A tryptophan on one of the target's helices meets four binder side chains at once. Around it lie a run of hydrophobic residues, a second tryptophan, a proline-containing loop and two arginines. The target is a polyketide cyclase from Alphaproteobacteria, and the design is an 84-residue minibinder that faces this site with two helices.

Target sequence: MASTEFHLVTTWAVDASVQDVWRELSTPESWPDWWPSVNEVTLLRPGDESGIGAVRRMKWSTALPYDLAFNMETTRVEPLSLIEGKASGELDGTGRWTLRRDGAVCNIRYDWIVKVTKPWMVRLAVILKPVFSWNHDVVMERGRQGLVRRLARSA

Starting binder sequence: SEPLTEEEAEELVDELSDIHSAFTGRRRRVRRELRAAEADPDLADEAREYRSEARALKFEIDKFAEAREEYAAELERIRRRSGQ

Backbone model:
């Protein structure tokens, strides 16, 4: 079975506490309020006390001419440090937020690991990788700007 | 690298045509927003963003068109071999 995997990495540096950043990133139901690319987040199943096992349906409008919908299940949570989830549906992948305090700055890393198995996508991977990377960068930069504005309002 | 079957080549041409059409439509919409933003001095930053997006979309549209032409030619070669 032929397949390929894209690992897209974004880093943000935000003048805010790890606690404030964690609150926003760990509350995906509120992302539509500040992240322009996120249309809807609906909790389908609650997680345990730490949030593990929570399943959310997510709908995104991206720079690509297609809307995207998938379910995200939270699989790891290390408070103030890491949130990881598994996406399934129209998109299969793993998303992981990692937070690190650096003085007055919160450094944020997002790892997005997408697996494609459709034969035509595998054959076109050389052309598709820049498109997926470009789209991911657009969506993530909109998220960074939205987060910065949201946190500035809370100051 | 396995040779393409006729069905695989047909699928590649079809998917590239769909992507090309979708990106062309997106670029057309972005260019409408650009024209509106250019008419308003208060929207200079938005106009700059729309220009950049339209340029990026054009680059990808051209790459999709080039790939489609290549696979369409390969499909024609496959069909000629099958007809012998």
């Amino acid at each position: 079975m032929a397949s390929t995997e894209f690992h897209l990495v974004t880093t943000w540096a935000v003048d805010a506490s790890v606690q404030d950043v964690w609150r926003e990133l760990s509350t995906p139901e509120s992302w539509p309020d500040w992240w322009p690319s996120v249309n809807e987040v609906t909790l389908l199943r609650p997680g345990d006390e730490s949030g593990i096992g929570a399943v959310r349906r997510m709908k995104w409008s991206t720079a690509l001419p297609y809307d995207l919908a998938f379910n995200m299940e939270t699989t790891r949570v290390e408070p103030l440090s890491l949130i990881e989830g598994k996406a399934s549906g129209e998109l299969d992948g793993t998303g992981r937020w990692t937070l690190r305090r650096d003085g007055a700055v919160c450094n944020i890393r997002y790892d997005w690991i997408v697996k494609v198995t459709k034969p035509w996508m595998v054959r076109l991977a050389v052309i598709l990788k820049p498109v997926f990377s470009w789209n991911h960068d657009v969506v993530m930069e909109r998220g960074r700007q939205g987060l910065v504005r949201r946190l500035a309002r809370s100051a | 690298s396995e040779p393409l079957t006729e069905e695989e080549a047909e699928e590649l041409v079809d998917e590239l045509s769909d992507i090309h059409s979708a990106f062309t439509g997106r670029r057309r919409r972005v260019r409408r927003e650009l024209r509106a933003a250019e008419a308003d001095p208060d929207l200079a930053d938005e106009a700059r963003e729309y220009r950049s997006e339209a340029r990026a979309l054009k680059f990808e549209i051209d790459k999709f068109a080039e790939a489609r032409e290549e696979y369409a030619a390969e499909l024609e070669r496959i069909r000629r071999r099958s007809g012998q």

All structures and binding effects here are computed predictions, with nothing measured at the bench.

At the start, binder helix 1 runs past target residues W120, R123 and L124 toward the target loop around P65. Helix 2 lies against the target's L124, I127, V131 and W134. Each round makes one or two substitutions in the template, meaning the best design so far, and is judged against it.

## Round 1: E8K

Predicted binding strength for the E8K variant is lower than for the template. E8, on binder helix 1, forms a salt bridge with target R123. Lysine reverses the charge, probably turning attraction into repulsion, although the variant cannot be placed reliably on the target. E8 stays.

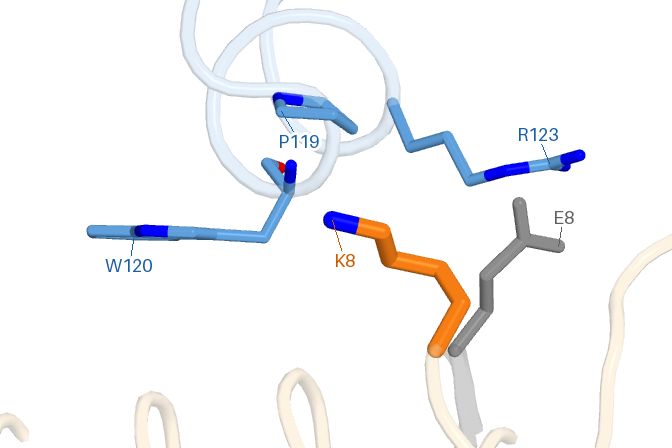
E8K is laid onto the template's pose near target P119, W120 and R123, with the old side chain gray, the new one orange and target residues blue. The close-ups each come from a single predicted structure, whose polar contacts are dashed; the description keeps to bonds found in a majority of the models.

## Round 2: Y71V

The computed outcome of Y71V is a loss of binding to the target. Y71, on binder helix 2, rests against target L124. Valine is hydrophobic but may be too short to reach that leucine. The variant gives no dependable bound structure in which to check this, and the tyrosine is kept.

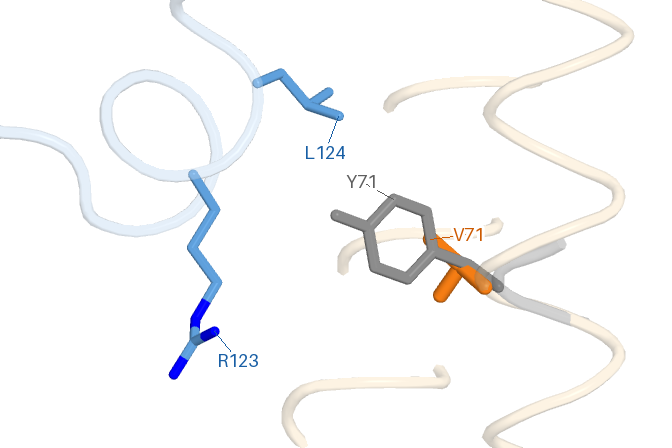
Y71V is overlaid on the template's pose beside target R123 and L124.

## Round 3: F64W

Introducing F64W is expected to lower binding to the target. F64, on binder helix 2, sits against target I127 and V131, an aromatic ring on two branched hydrophobic side chains. Tryptophan's larger ring system may not fit there, though the variant's position is too uncertain to show a clash. F64 remains.

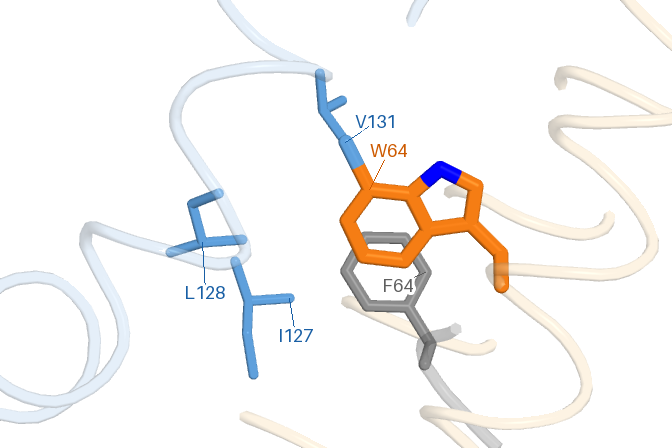
F64W is shown with target I127, L128 and V131.

## Round 4: R26K

Here R26K is examined, and modelled binding is greatly enhanced by it. On binder helix 1, R26 donates a hydrogen bond to the backbone of target A63, but also sits close to the positive charge of target R142. K26 lies against target P65 instead. Lysine is positive too, so the likely benefit is placement: its slimmer chain can follow the loop while avoiding the arginine. This variant becomes the template.

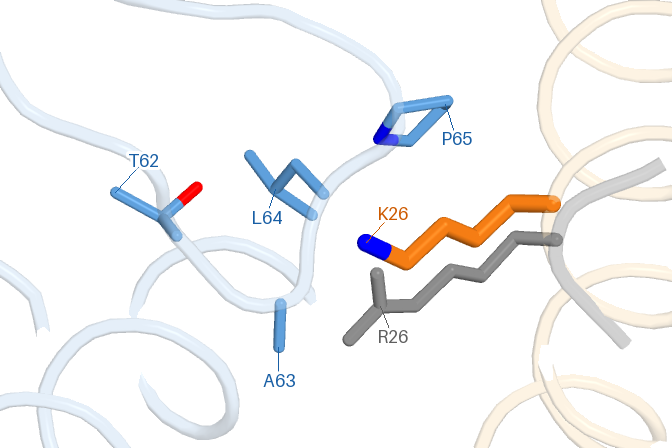
R26K appears beside target T62, A63, L64 and P65.

## Round 5: F23V

Binding strength for the F23V variant is predicted to be far lower than for the template. F23, on binder helix 1, spans two parts of the target, touching L64 and P65 in the loop and V131 on a helix. Valine probably cannot bridge that distance, and no trustworthy bound arrangement emerges. F23 is retained.

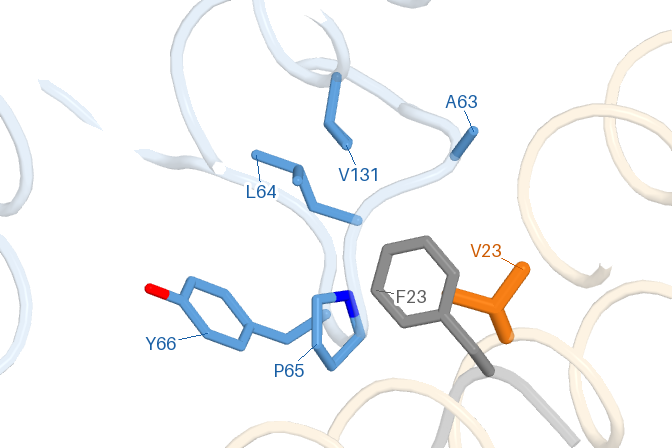
F23V is drawn among target A63, L64, P65, Y66 and V131.

## Round 6: A22M

The predicted outcome of A22M is a loss of binding. In the current template, A22 on binder helix 1 nestles against target P65 and Y66. Methionine keeps the proline contact but loses the tyrosine, which suggests that a small side chain lets the helix sit closer to the loop. Alanine stays.

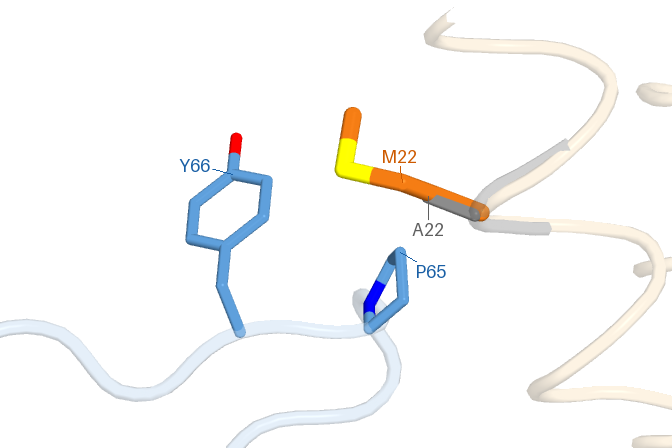
A22M is shown next to target P65 and Y66.

## Round 7: E15Q

Introducing E15Q sharply lowers computed binding. E15, on binder helix 1, lies against target W120, whereas Q15 meets target L124. Elsewhere, binder I19 loses target W120, binder Y71 loses target L124, and binder A67 gains target I127. Glutamine is nearly the same size as glutamate but uncharged, and in this template that small difference appears to shift both helices on the target. The substitution is set aside.

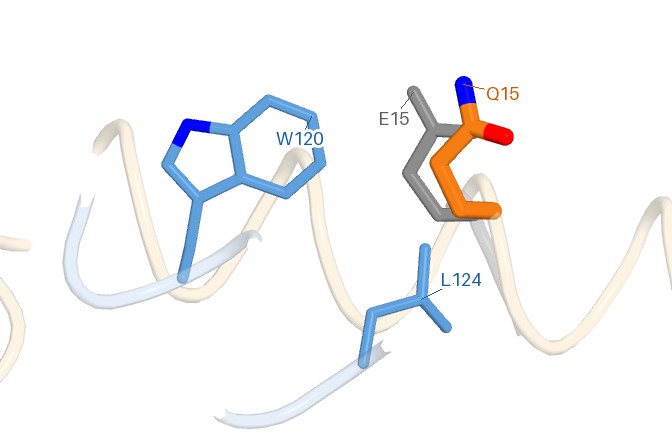
E15Q is shown with target W120 and L124.

## Round 8: E8L and L12Y

Here E8L and L12Y are examined together, and predicted binding is diminished. Both sit on binder helix 1. L8 cannot form the salt bridge to target R123 and finds no lasting partner. Y12 keeps target W120 and R123 but drops leucine's contact with target L124, while binder L4 also leaves R123. The lost charge, the added bulk or both could be responsible. Neither substitution is kept.

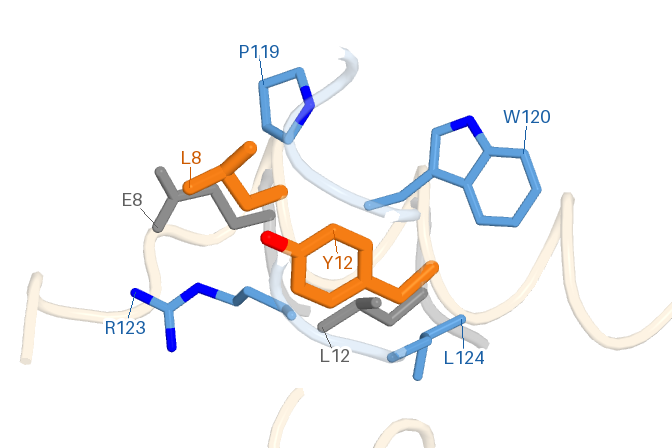
E8L and L12Y are drawn with target P119, W120, R123 and L124.

## Round 9: K26W

Modelled binding strength for the K26W variant is far below the template's. The binder's new tryptophan trades lysine's contact with target P65 for target A63 and W134, and binder A22 loses target Y66. Simply removing positive charge at position 26 is therefore not enough. A bulky, rigid ring probably disturbs the fit along the loop, and K26 stays.

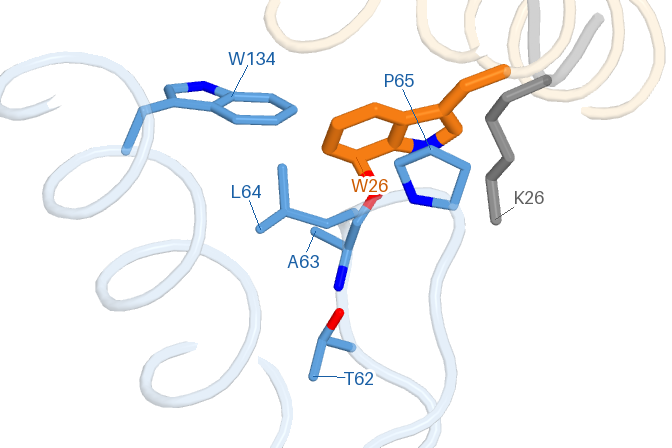
K26W appears with the target loop from T62 to P65 and with target W134.

## Round 10: E8Y

The expected outcome of E8Y is a loss of binding. The binder's tyrosine touches target P119, W120 and R123 and makes a hydrogen bond to the P119 backbone, but the salt bridge to R123 is gone. Every replacement of E8 so far has come with a worse result, suggesting that the charge pair is worth more than these extra contacts. Glutamate is kept.

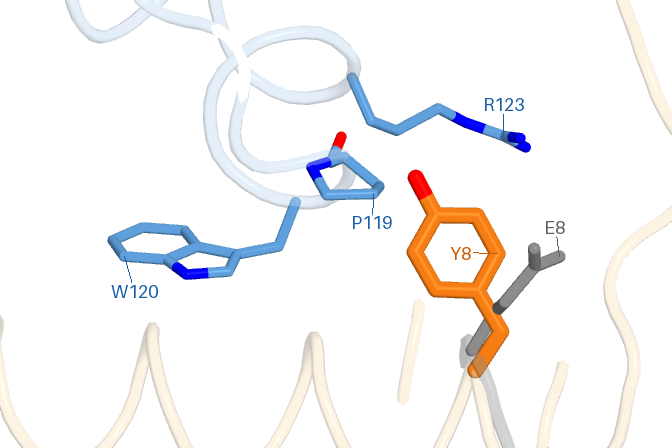
E8Y is shown beside target P119, W120 and R123.

## Round 11: E53I

Introducing E53I is predicted to raise binding. In the template, E53 on binder helix 2 touches target W134 and forms a salt bridge with target R142. Isoleucine keeps the tryptophan contact, and binder E49, one helical turn away, takes over the salt bridge. Binder F23 also gains target Y66, and binder K26 gains target L64. The division of labor plausibly helps, with a hydrophobic side chain on the ring and a separate acid on the arginine. This variant is the new template.

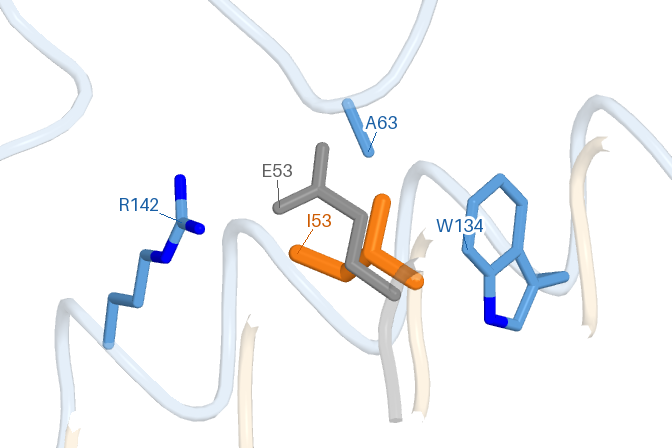
E53I is drawn with target A63, W134 and R142.

## Round 12: L12M and Y71N

Here L12M is paired with Y71N, and computed binding is greatly diminished. Binder M12 still reaches target W120, R123 and L124, but the short, polar N71 no longer holds L124. Binder E2 loses its backbone hydrogen bond with target R123, and binder E11 comes off target W120. The loss at position 71 echoes round 2, although this pair cannot separate the two effects. Both substitutions are dropped.

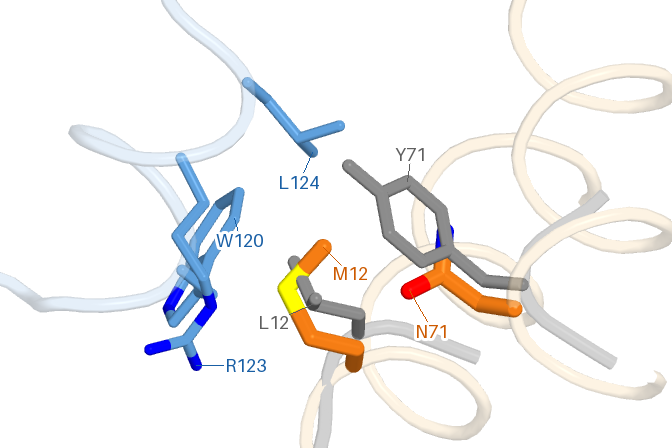
L12M and Y71N appear with target W120, R123 and L124.

## Round 13: E15Q and A56M

Predicted binding strength for the variant with E15Q and A56M is about level with the template. Binder Q15 stays on target W120 this time, and M56 on helix 2 touches target W134 just as alanine does. The large penalty of round 7 does not recur, but both A56M and the inherited E53I distinguish this design, so the reason is unresolved. The template is unchanged.

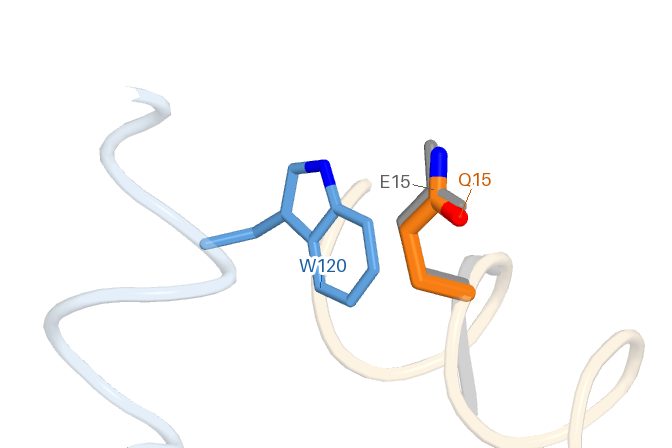
E15Q is shown against target W120.

## Round 14: I19Y

The modelled outcome of I19Y is a large loss of binding. Either side chain at this position on helix 1 touches target W120, and the differences appear elsewhere. Binder F23 loses target Y66, binder L57 loses target W134, and binder K26 loses a hydrogen bond that it makes to the backbone of target T62 in the template. The longer tyrosine may wedge the binder away from the rest of the site. I19 stays.

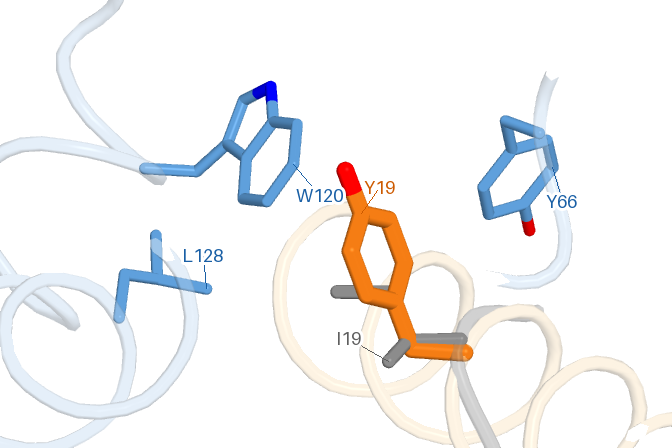
I19Y is drawn with target Y66, W120 and L128.

## Round 15: F23L and E60G

Introducing F23L with E60G is expected to lower binding severely. Binder F23 now touches target L64, P65, Y66 and V131, while E60 on helix 2 also meets V131. Leucine offers less surface than the ring, and glycine removes a side chain and tends to destabilize helices. Either could matter, and the variant has no reliable bound structure to consult. Neither is carried forward.

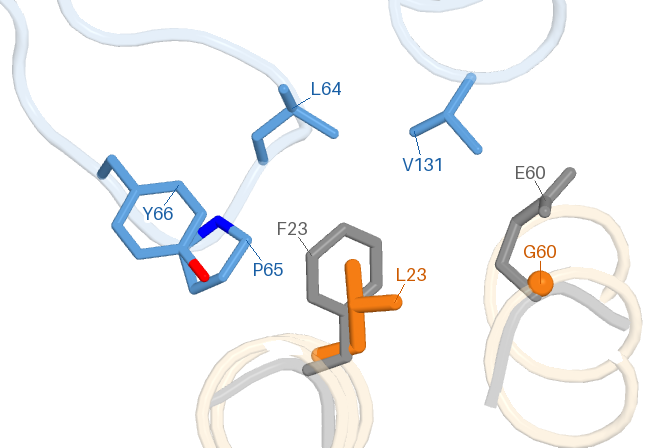
F23L and E60G are laid onto the template's pose near target L64, P65, Y66 and V131.

## Round 16: A67N

Here A67N is examined, and predicted binding is strongly diminished by it. A67, on binder helix 2, only grazes target I127. Asparagine makes fuller contact with it, but binder F64 loses the contact it has with target L128 in the template. A larger, polar group pressed onto a hydrophobic surface is probably a poor trade, especially if it displaces the nearby ring. Alanine remains.

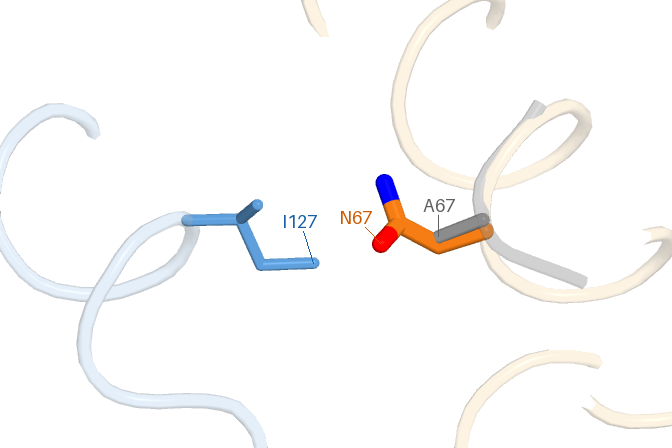
A67N is shown beside target I127.

## Round 17: E15Q and E60F

Computed binding strength for the variant with E15Q and E60F is higher than for the template. Binder Q15 keeps the contact with target W120. Where binder E60 touches only target V131, F60 reaches P130, V131 and W134, a nonpolar patch well suited to an aromatic ring. That broader contact is a plausible explanation, but E60F is not tested alone, so the gain belongs to the pair. Both substitutions enter the template.

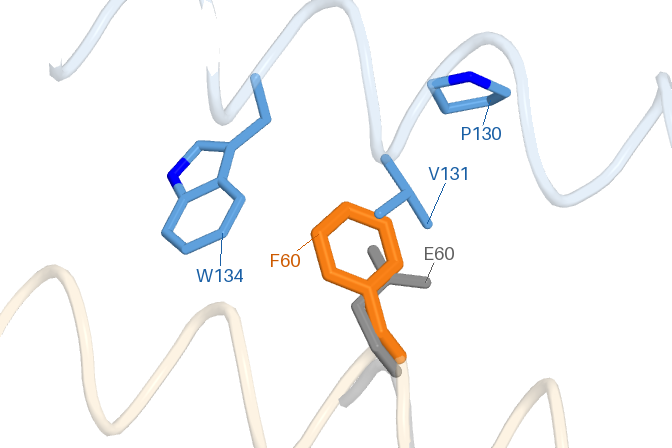
E60F appears with target P130, V131 and W134.

## Round 18: A56G

The predicted outcome of A56G is no real change in binding. Without alanine's methyl group, binder position 56 only brushes target W134, while binder I53 picks up target V138. With binder I53, L57 and F60 already around the tryptophan, that methyl may contribute little. The template keeps A56.

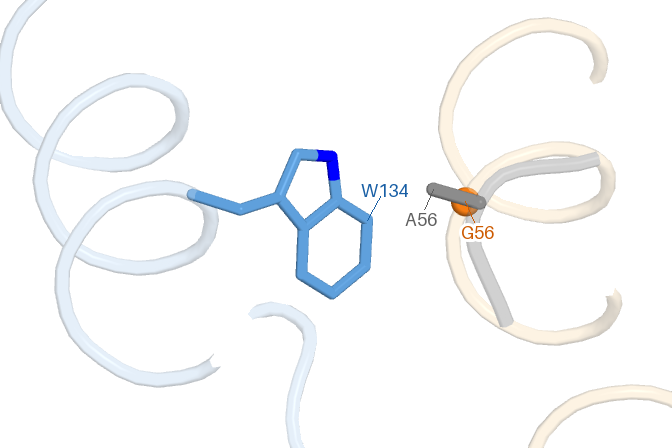
A56G is shown next to target W134.

## Round 19: E49Y

Introducing E49Y leaves modelled binding about where it is. E49, on binder helix 2, forms the salt bridge with target R142. Tyrosine instead hydrogen bonds to that arginine and lies against both it and target V138, which binder I53 now also touches. The new contacts seem to compensate for the lost charge pair without improving on it, so E49 stays.

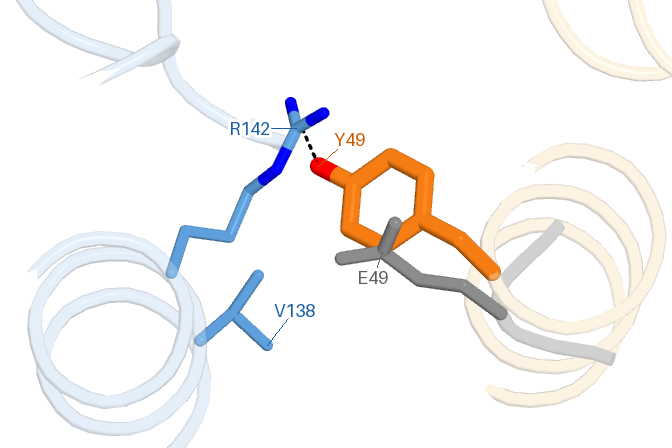
E49Y is drawn with target V138 and R142.

## What the target wants

The best design overall is the template from round 17. It carries E15Q, R26K, E53I and E60F, has a confidently modelled interface, and is predicted to bind far better than the starting design.

Final binder sequence: SEPLTEEEAEELVDQLSDIHSAFTGKRRRVRRELRAAEADPDLADEAREYRSIARALKFFIDKFAEAREEYAAELERIRRRSGQ

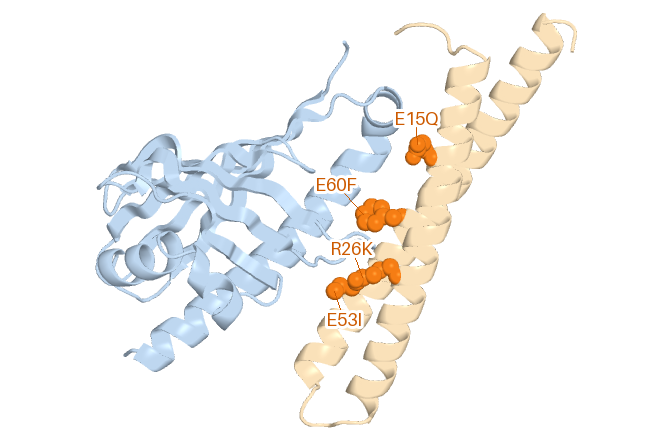
The whole final complex shows the target in pale blue and the binder in pale orange, with side chains that differ from the start as orange spheres.

Around target W120, R123 and L124, the predictions favor an acid at binder position 8 to pair with the arginine, backed by the medium-sized hydrophobic residues L12, L16 and I19 and the long reach of Y71. Binder position 15 depends on context: glutamine is present in the best design, yet does badly as a single substitution in an earlier template.

At the target loop from T62 to Y66, they favor a small residue at binder position 22, a phenylalanine at 23 that bridges to target V131, and a slender lysine at 26 in preference to arginine or tryptophan.

Along the target surface from I127 to W134, they favor hydrophobic side chains on binder helix 2, with I53, L57, F60 and F64 in the best design and a small alanine at 67. Binder position 56 appears tolerant, and position 49 can meet target R142 with either glutamate or tyrosine.

The predictions argue against removing the acid at binder position 8, shortening the aromatic residues at 23 and 71, adding bulk at 19, 22, 26 or 64, and placing a larger polar group at 67. Across the site, they favor side chains that suit the local surface while letting the rest of the binder keep its contacts.